# A nanobody against a putative pterin-4-alpha-carbinolamine dehydratase

The surface this nanobody covers is mostly helical, with a tryptophan and a methionine lying among charged side chains and the start of the chain close by. It belongs to a putative pterin-4-alpha-carbinolamine dehydratase. All structures and binding changes here are computed predictions, not experimental observations.

Target sequence: MLPREPFKNIEEIKEELRSKGLRGWRITRGKVRSIVKRYRFKDFVEAVNFIERVKDIAEEMEHHPDICIFNYNNVKVSLTTHDAGGITQWDIELALRIEELYRSIKTSPKP

Starting nanobody: DVQLVESGGGLVQPGGSLRLSCAASESISSWSLMAWYRQGPGEQRELVAVIFITGTTLYADSVKGRFTISRDNAKNMVYLLMSNLRPEDTAVYYCNRNRRSPWGQGTQVTVSS

Predicted structure:
């Protein structure tokens, strides 16, 4: 198989999340597992801007999250590799890029 | 369009080593990943190795333990160090950002017994 093999079990996923510093990500139950995280922003504009930036990363990687906005300033991101049937390194790498983006938004000077 | 120039290929005996280079026409420092592909005669291009912006690497099973991908963001270069080469590794090798056009011309690697 090409380098899109899913992690063998939940313990490998947990260790990868821990070792990469991906705090606040939860592993879903079921046949096809996902990693999920909820982000909270100060307002709708910031939340939508975040989603736009995630879109750019996802397009670059050709690897796309499930993403939704709710309660006007909350964004839920869910990652899995559907054609692999589970969580792969590609999901971890996308999560890391999204985390970096989030940190950059929270530390950017306000106009 | 980004220009990608592969180099470093050649004729080598089985068991030998080669280092392929990929020069990009623009900064690669913000790119989420770079990869090497190869294409044998009459075959489709196959993914051989990936290096993510984080430094994490992935390899096809056929080359794992023998090939090493690396990137030098300051020089806009991506490398593939190939060791213990086999006749099956004979192919044109291409670097790419993630199967995005345009492709470079590639560099021929020939491993002959």
């Amino acid at each position: 198989m090409l380098p899109r093999e899913p992690f063998k079990n939940i313990e490998e996923i947990k260790e990868e999340l821990r070792s990469k510093g991906l705090r606040g990500w939860r592993i879903t139950r079921g046949k096809v597992r996902s990693i999920v995280k909820r982000y909270r922003f100060k307002d709708f504009v910031e939340a939508v801007n975040f989603i736009e930036r995630v879109k750019d990363i996802a397009e670059e990687m050709e690897h796309h999250p499930d993403i939704c906005i709710f309660n006007y300033n909350n964004v839920k991101v869910s990652l899995t590799t559907h054609d692999a049937g589970g969580i792969t390194q590609w999901d971890i790498e996308l999560a890391l890029r999204i985390e970096e983006l989030y940190r950059s938004i929270k530390t950017s000077p306000k106009p | 369009d980004v220009q990608l120039v592969e180099s470093g290929g050649g004729l080598v005996q089985p068991g030998g080593s080669l280092r392929l280079s990929c020069a990009a026409s623009e900064s690669i420092s913000s790119w989420s990943l770079m990869a090497w592909y190869r294409q044998g005669p009459g075959e489709q291009r196959e993914l051989v190795a990936v290096i993510f912006i984080t430094g994490t690497t992935l390899y096809a099973d056929s080359v794992k333990g023998r090939f090493t991908i690396s990137r030098d963001n300051a020089k806009n270069m991506v490398y593939l160090l190939m060791s213990n080469l086999r006749p099956e590794d004979t192919a044109v090798y291409y670097c790419n950002r993630n199967r995005r056009s345009p492709w470079g011309q590639g560099t021929q690697v020939t491993v002959s017994s």

Numbering runs sequentially along each chain, without an antibody scheme. Each variant is made from and compared with the template, the best design so far. Mutated residues are always the binder's and their contact partners the target's; both chains have an Arg97.

## CDR2 and CDR3

Problem: Val50 grazes target Trp90, Leu58 rests on Pro3 and Gln89, and Asn98 hydrogen-bonds to the Met61 backbone. Is Val50Tyr/Leu58Ser/Asn98Lys a gain, a loss or a wash?

Solution: A predicted loss. Tyr50 reaches target Pro3, but Ser58 has no steady partner and Lys98 only brushes Glu62. The lost packing and hydrogen bond probably outweigh the new contacts.

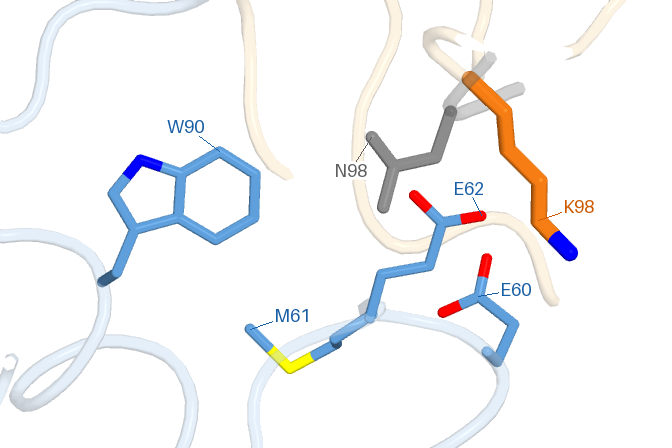
Asn98Lys near target Met61, Glu62 and Trp90, with the old side chain gray, the new one orange and target residues blue. Dashes in these pictures mark polar contacts in a single prediction; the text counts only contacts that most of the models share.

Problem: Thr54 hydrogen-bonds to target Glu93 and touches Leu96, Leu58 rests on Pro3 and Gln89, Tyr59 grazes Pro3, and Arg99 forms a salt bridge with Glu62. What does Thr54Asp/Leu58Ile/Tyr59Ala/Arg99Lys do to the interaction?

Solution: It is predicted to loosen it greatly, and no reliable complex emerges. Repulsion between Asp54 and target Glu93 is plausible, though no mutation is isolated.

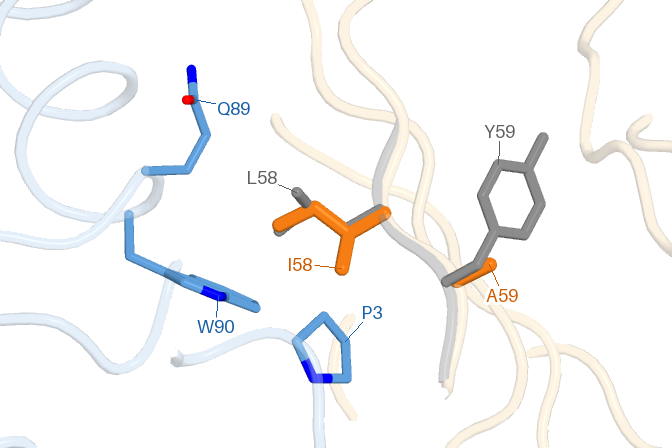
Leu58Ile/Tyr59Ala overlaid on the template's pose, near target Pro3, Gln89 and Trp90.

Problem: Thr54 contacts target Glu93 and Leu96, Thr57 has no steady partner, and Arg99 pairs with Glu62. How is binding affected by Thr54Ser/Thr57Pro/Arg99Lys?

Solution: Positively, in the prediction, and this becomes the template. Ser54 keeps the Glu93 hydrogen bond and Lys99 the salt bridge. Binder Thr56 gains a hydrogen bond to Lys20, Asn98 gains one to the Glu60 backbone, and Leu58 reaches Trp90. Pro57 makes no lasting contact but may help shape the loop.

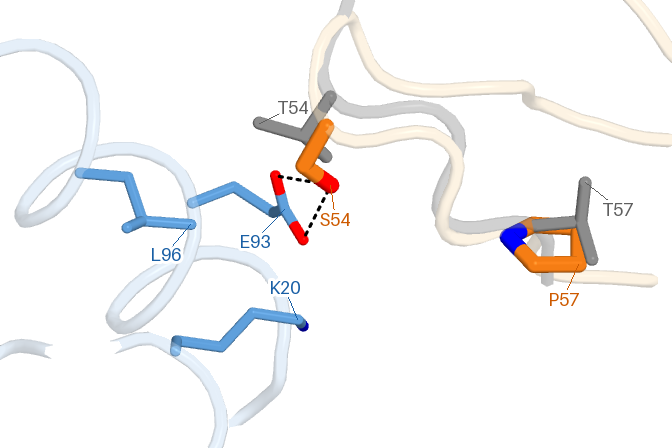
Thr54Ser/Thr57Pro near target Lys20, Glu93 and Leu96.

## Around target Glu60, Met61 and Trp90

Problem: Ser30 grazes target Glu60 and Arg97, Ser32 hydrogen-bonds to both and touches Met61, and Lys99 pairs with Glu62. What is the expected outcome of Ser30Gly/Ser32Phe/Lys99Thr?

Solution: Much weaker binding is expected. Phe32 lies against Met61 and Glu93 without the serine's hydrogen bonds, while Gly30 and Thr99 lack partners. Binder Arg100 takes over Glu62, but binder Arg97 loses its Glu60 salt bridge. The bulky ring may disturb this polar network.

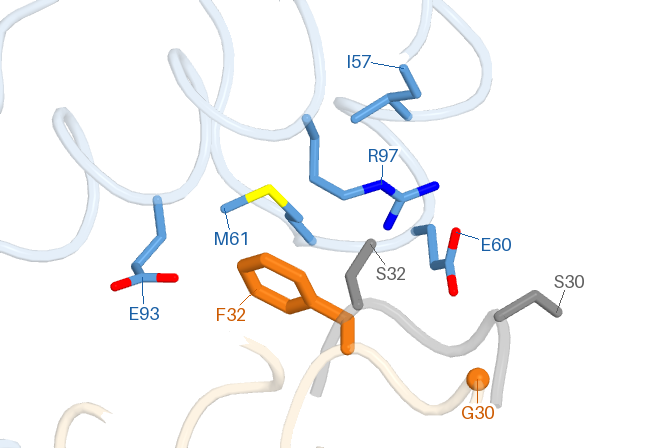
Ser30Gly/Ser32Phe near target Glu60, Met61, Glu93 and Arg97.

Problem: Phe52 sits against target Met61, Trp90 and Glu93. Can Phe52Ser be regarded as beneficial?

Solution: No, it is predicted to be severely detrimental, leaving no credible bound arrangement. This single mutation suggests that the ring supplies essential nonpolar packing, which a small hydroxyl side chain cannot replace.

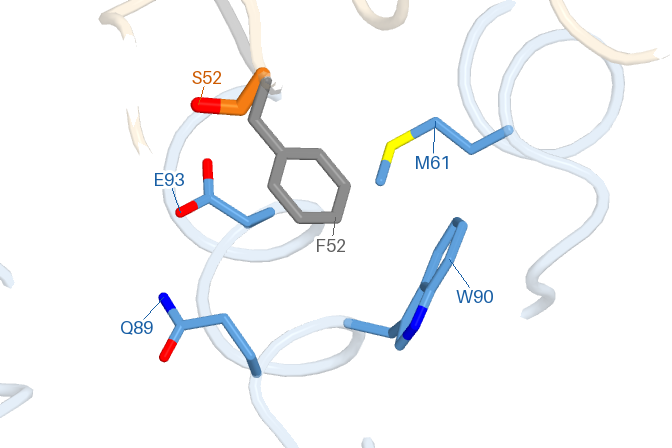
Phe52Ser overlaid on the template's pose, near target Met61, Trp90 and Glu93.

Problem: Ser30 only brushes target Glu60 and Arg97. In what direction, if any, does Ser30Met move binding?

Solution: Predicted binding stays about level, and the mutation is not kept. Met30 hydrogen-bonds to target Arg97 through its backbone, which needs no particular side chain, so methionine probably adds little.

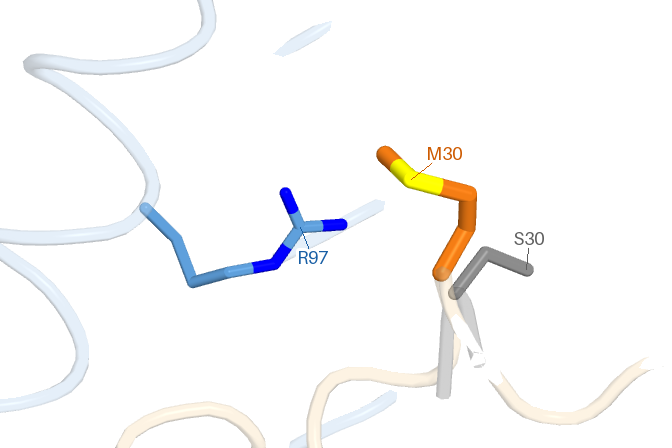
Ser30Met beside target Arg97.

Problem: Ser32 hydrogen-bonds to target Glu60 and Arg97, Phe52 covers Met61, Trp90 and Glu93, and Lys99 pairs with Glu62. Is Ser32Ile/Phe52His/Lys99Gly a gain, a loss or a wash?

Solution: A large predicted loss, with the binder's placement uncertain. Histidine is smaller and more polar than phenylalanine, isoleucine lacks a hydroxyl, and glycine cannot form the salt bridge, so all three may contribute.

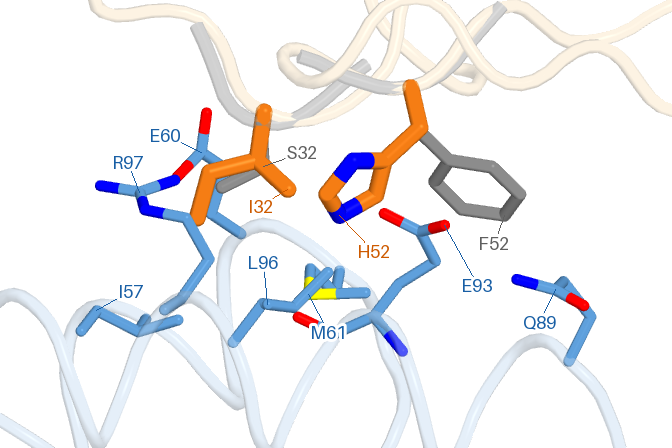
Ser32Ile/Phe52His overlaid on the template's pose, near target Glu60, Met61 and Glu93.

Problem: Ser32 hydrogen-bonds to target Glu60 and Arg97, Leu33 touches Trp90, Ser54 bonds to Glu93, and Arg100 skims Glu59 and Glu60. What does Ser32Arg/Leu33Trp/Ser54Asn/Arg100His do to the interaction?

Solution: It greatly loosens the modelled interaction, and the new contacts cannot be trusted. Arginine and tryptophan probably crowd a region that fits much smaller side chains.

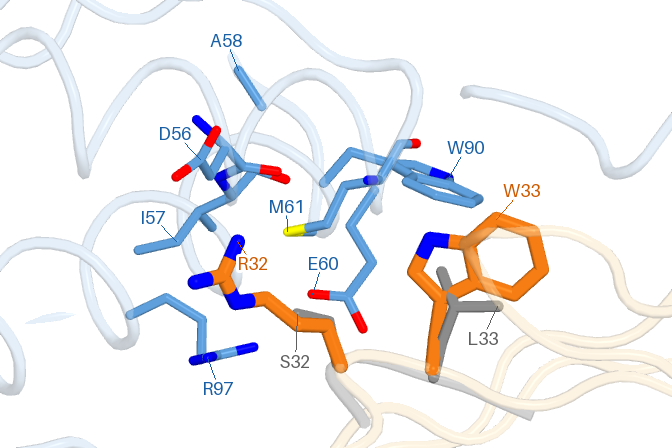
Ser32Arg/Leu33Trp overlaid on the template's pose, near target Glu60, Met61 and Trp90.

## The target's glutamates

Problem: Ser54 hydrogen-bonds to target Glu93, Tyr59 grazes Leu2 and Pro3, and binder Arg97 forms a salt bridge with Glu60. How is binding affected by Ser54Arg/Tyr59Ser/Arg97Gly?

Solution: Very negatively, by prediction, with no dependable complex. Glycine removes the charge facing Glu60, and Arg54 may be too long for its site despite complementing Glu93 in charge.

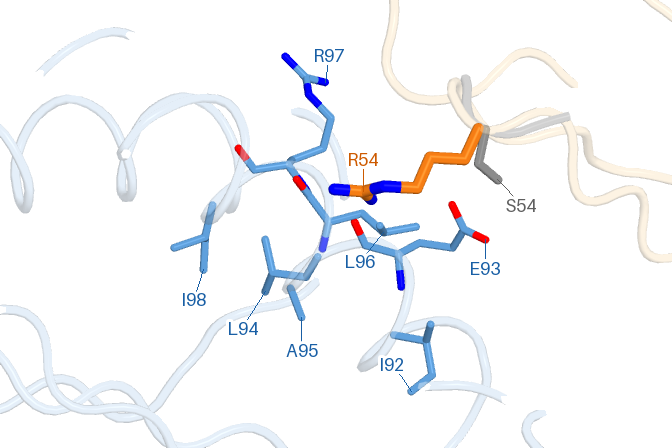
Ser54Arg overlaid on the template's pose, near target Glu93, Leu96 and Arg97.

Problem: Binder Arg97 pairs with target Glu60. What is the expected outcome of Arg97Tyr alone?

Solution: Diminished binding is expected. Tyr97 hydrogen-bonds to Glu60 and lies against it, but a neutral partner apparently cannot match a positive charge here.

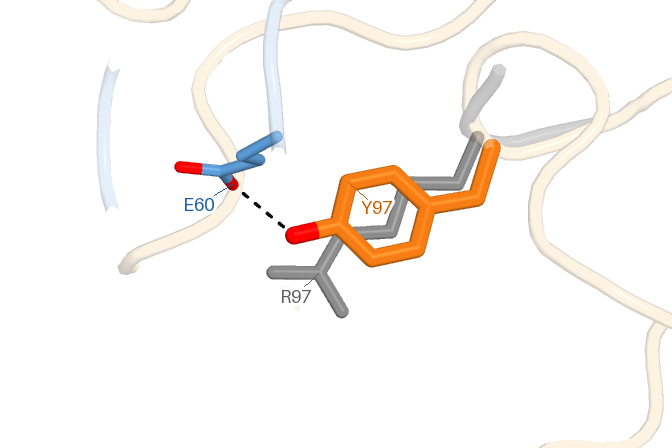
Arg97Tyr beside target Glu60.

Problem: Ser32 hydrogen-bonds to target Glu60 and Arg97, and Thr56 to Lys20 and Glu93. Leu58 touches Leu2, Gln89 and Trp90, while Arg100 skims Glu59 and Glu60. Can Ser32Arg/Thr56Asp/Leu58Val/Arg100Leu be regarded as beneficial?

Solution: No, it is computed to be highly detrimental, and the binder finds no convincing position. Crowding by Arg32 and repulsion between Asp56 and target Glu93 are both possible causes.

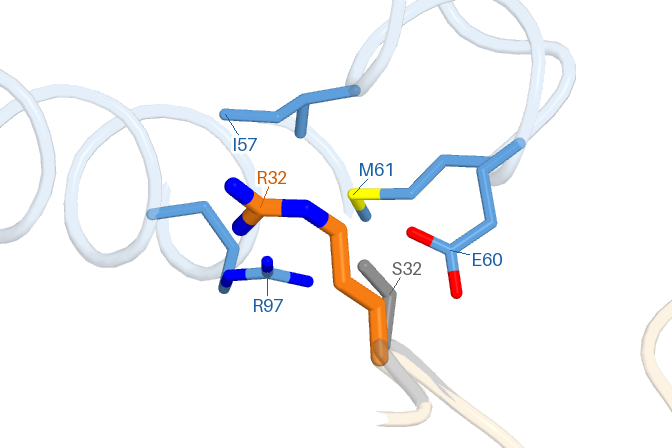
Ser32Arg overlaid on the template's pose, near target Glu60, Met61 and Arg97.

Problem: Thr56 hydrogen-bonds to target Lys20 and Glu93, Pro57 has no steady partner, Leu58 touches Leu2, Gln89 and Trp90, and Lys99 pairs with Glu62. Which way, if any, does Thr56Asp/Pro57Thr/Leu58Ile/Lys99Arg move binding?

Solution: Sharply downward, in the prediction. Ile58 still covers Gln89 and Trp90, Arg99 keeps the salt bridge, and Thr57 stays unengaged. Asp56 pairs with target Lys20 but also sits close to Glu16 and Glu93, whose repulsion may outweigh that attraction. Losing the proline could matter too.

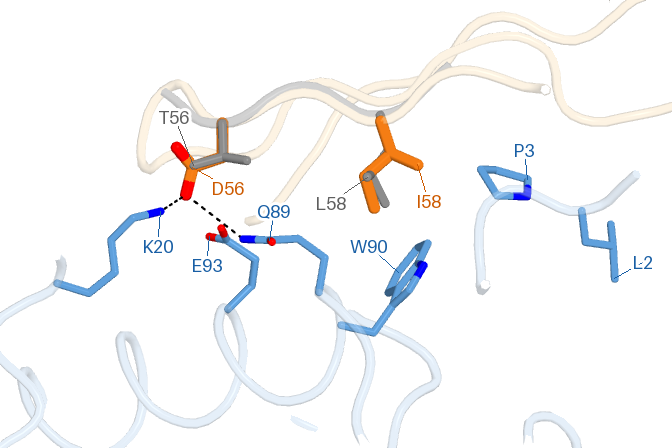
Thr56Asp/Leu58Ile near target Lys20, Gln89, Trp90 and Glu93.

## From target Arg97 to Glu62

Problem: Ile53 makes only glancing contact with target Arg97. Is Ile53Leu a gain, a loss or a wash?

Solution: A predicted gain, and it is carried into the template. Leu53 now rests against target Arg97. Moving the branch one carbon outward probably lets a side chain of the same size fit the arginine better.

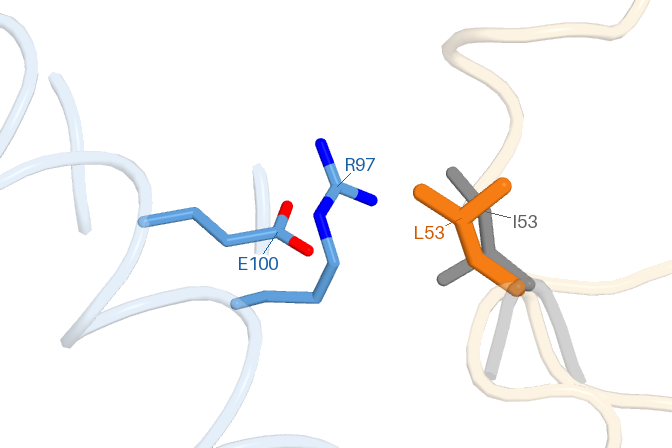
Ile53Leu near target Arg97 and Glu100.

Problem: Ser32 hydrogen-bonds to target Glu60 and Arg97 and lies against Glu60 and Met61. What does Ser32Pro do to the interaction?

Solution: Nothing notable; the modelled interaction holds, and the template stays. Pro32 gives up the hydrogen bonds but nestles against all three residues, so compact packing seems to compensate.

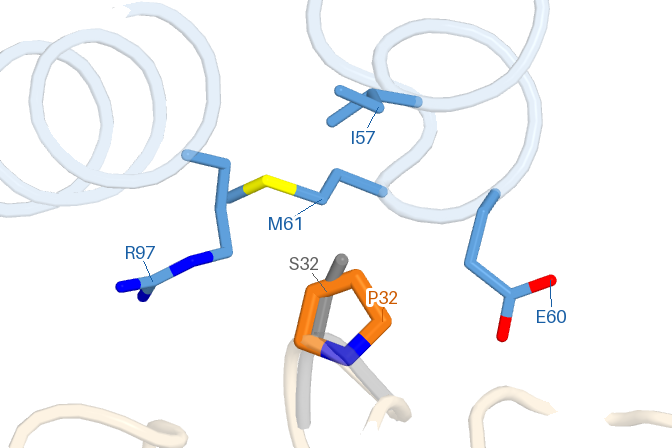
Ser32Pro near target Glu60, Met61 and Arg97.

Problem: Arg100 skims target Glu59 and Glu60. How is binding affected by Arg100Asn?

Solution: Hardly at all, by prediction, and the variant is set aside. Asn100 has no steady partner, although binder Lys99 adds a backbone hydrogen bond and packing with Glu62. The arginine apparently contributes little.

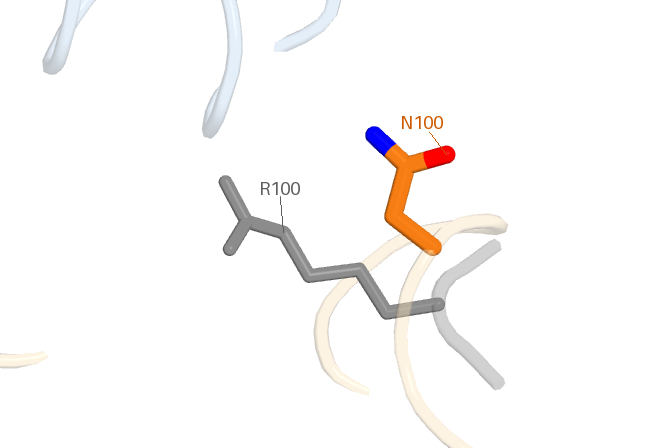
Arg100Asn, with the template overlaid on the variant's pose and no target residue near enough to draw.

Problem: In the current template, the Ser30 backbone hydrogen-bonds to target Arg97, Ser32 to Glu60 and Arg97, and Asn98 to the Glu60 backbone. Arg100 skims Glu59 and Glu60. What is the expected outcome of Ser30Gly/Ser32Pro/Asn98Phe/Arg100Asn?

Solution: Improved binding is expected, and all four enter the template. Phe98 packs against Met61, Glu62 and Trp90, while Asn100 takes over the bond to the Glu60 backbone. Pro32 fits as it does alone, and Gly30 loses contact. Since Ser32Pro and Arg100Asn are each neutral, the new ring is a likely contributor, though it is never tested separately.

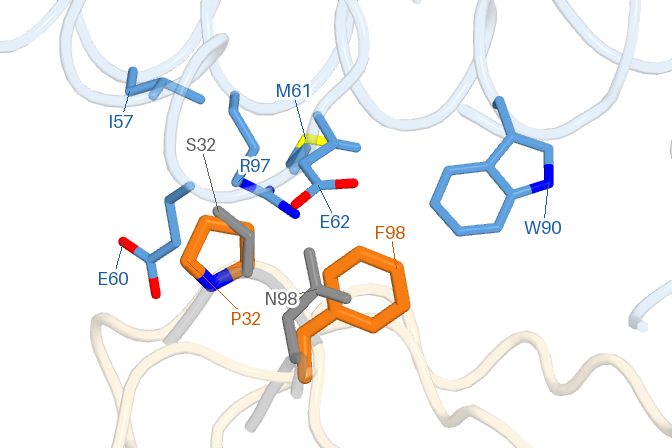
Ser32Pro/Asn98Phe near target Glu60, Met61, Glu62 and Trp90.

## The CDR2 flank and the CDR3 charges

Problem: Tyr59 grazes target Leu2 and Pro3. Can Tyr59Asn be regarded as beneficial?

Solution: No, it is predicted to be inconsequential and is not kept. Asn59 touches the same residues just as lightly, suggesting a peripheral position.

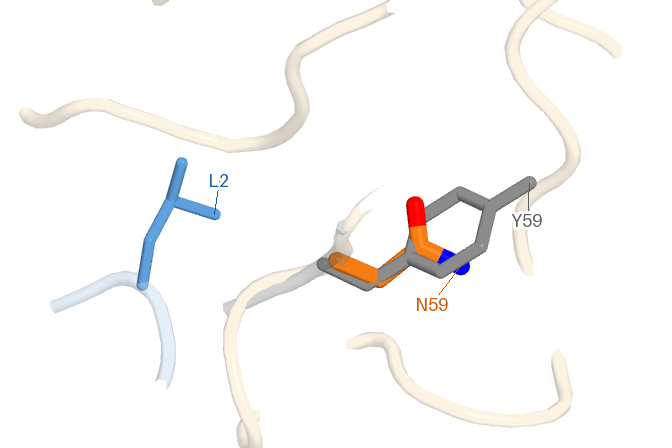
Tyr59Asn beside target Leu2.

Problem: Ser54 hydrogen-bonds to target Glu93, Thr56 to Lys20 and Glu93, and Asn100 to the Glu60 backbone, while Lys99 pairs with Glu62. In what direction, if any, does Ser54Gly/Thr56Asp/Lys99Thr/Asn100Thr move binding?

Solution: Steeply downward, as computed, with no trustworthy complex. Both hydroxyls facing Glu93 disappear, an acid arrives beside it, and the charge facing Glu62 is removed. Any of these could contribute.

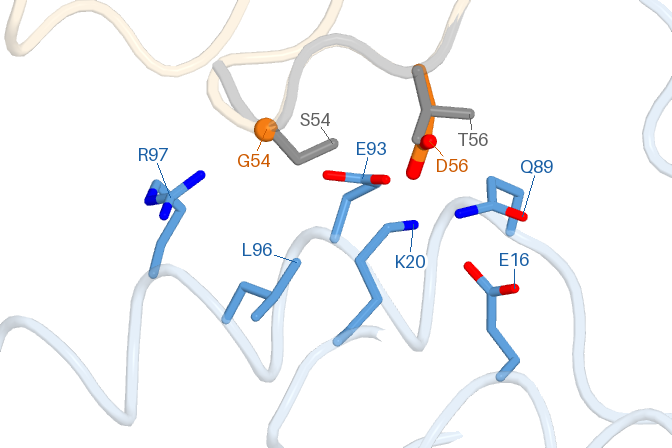
Ser54Gly/Thr56Asp overlaid on the template's pose, near target Glu16, Lys20 and Glu93.

Problem: Phe52 covers target Met61, Trp90 and Glu93, Leu58 touches Gln89 and Trp90, and binder Arg97 pairs with Glu60. Is Phe52Leu/Leu58Glu/Arg97Gln a gain, a loss or a wash?

Solution: A large predicted loss, with contacts too uncertain to read. The variant removes a ring, puts a charge beside Trp90 and neutralizes a salt-bridge partner, probably weakening several anchors together.

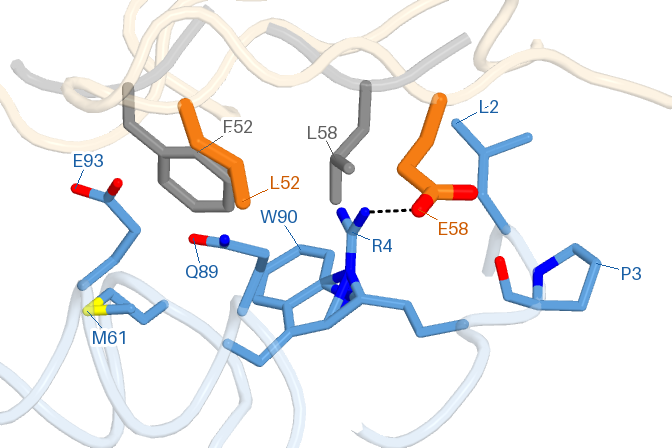
Phe52Leu/Leu58Glu near target Met61, Gln89, Trp90 and Glu93.

## The whole interface

The best design is Ser30Gly/Ser32Pro/Ile53Leu/Thr54Ser/Thr57Pro/Asn98Phe/Arg99Lys/Arg100Asn. It is predicted to bind far better than the starting nanobody, and its interface is modelled with confidence.

Final sequence: DVQLVESGGGLVQPGGSLRLSCAASESISGWPLMAWYRQGPGEQRELVAVIFLSGTPLYADSVKGRFTISRDNAKNMVYLLMSNLRPEDTAVYYCNRFKNSPWGQGTQVTVSS

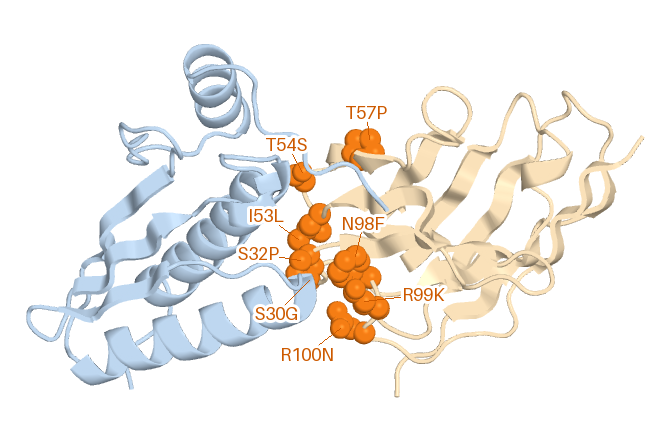
The final complex, with the target pale blue, the binder pale orange and side chains that differ from the start as orange spheres.

The predictions favor a nonpolar cover over target Met61 and Trp90, built from binder Phe52, Leu33, Leu58 and Phe98, with the clearest evidence for Phe52. They also favor leucine at binder position 53, against target Arg97, and a compact serine or proline at 32.

Around that core, they favor binder Arg97 facing Glu60, a positive side chain at 99 facing Glu62, and small hydroxyl side chains at 54 and 56 facing Glu93. Binder positions 30, 59 and 100 tolerate the single mutations tried.

The predictions argue against losing the ring at binder position 52 or the charge at 97. Less directly, because these changes appear only in combinations, they also argue against bulk at 32, acids at 54 or 56, polar residues at 58 and a neutral residue at 99.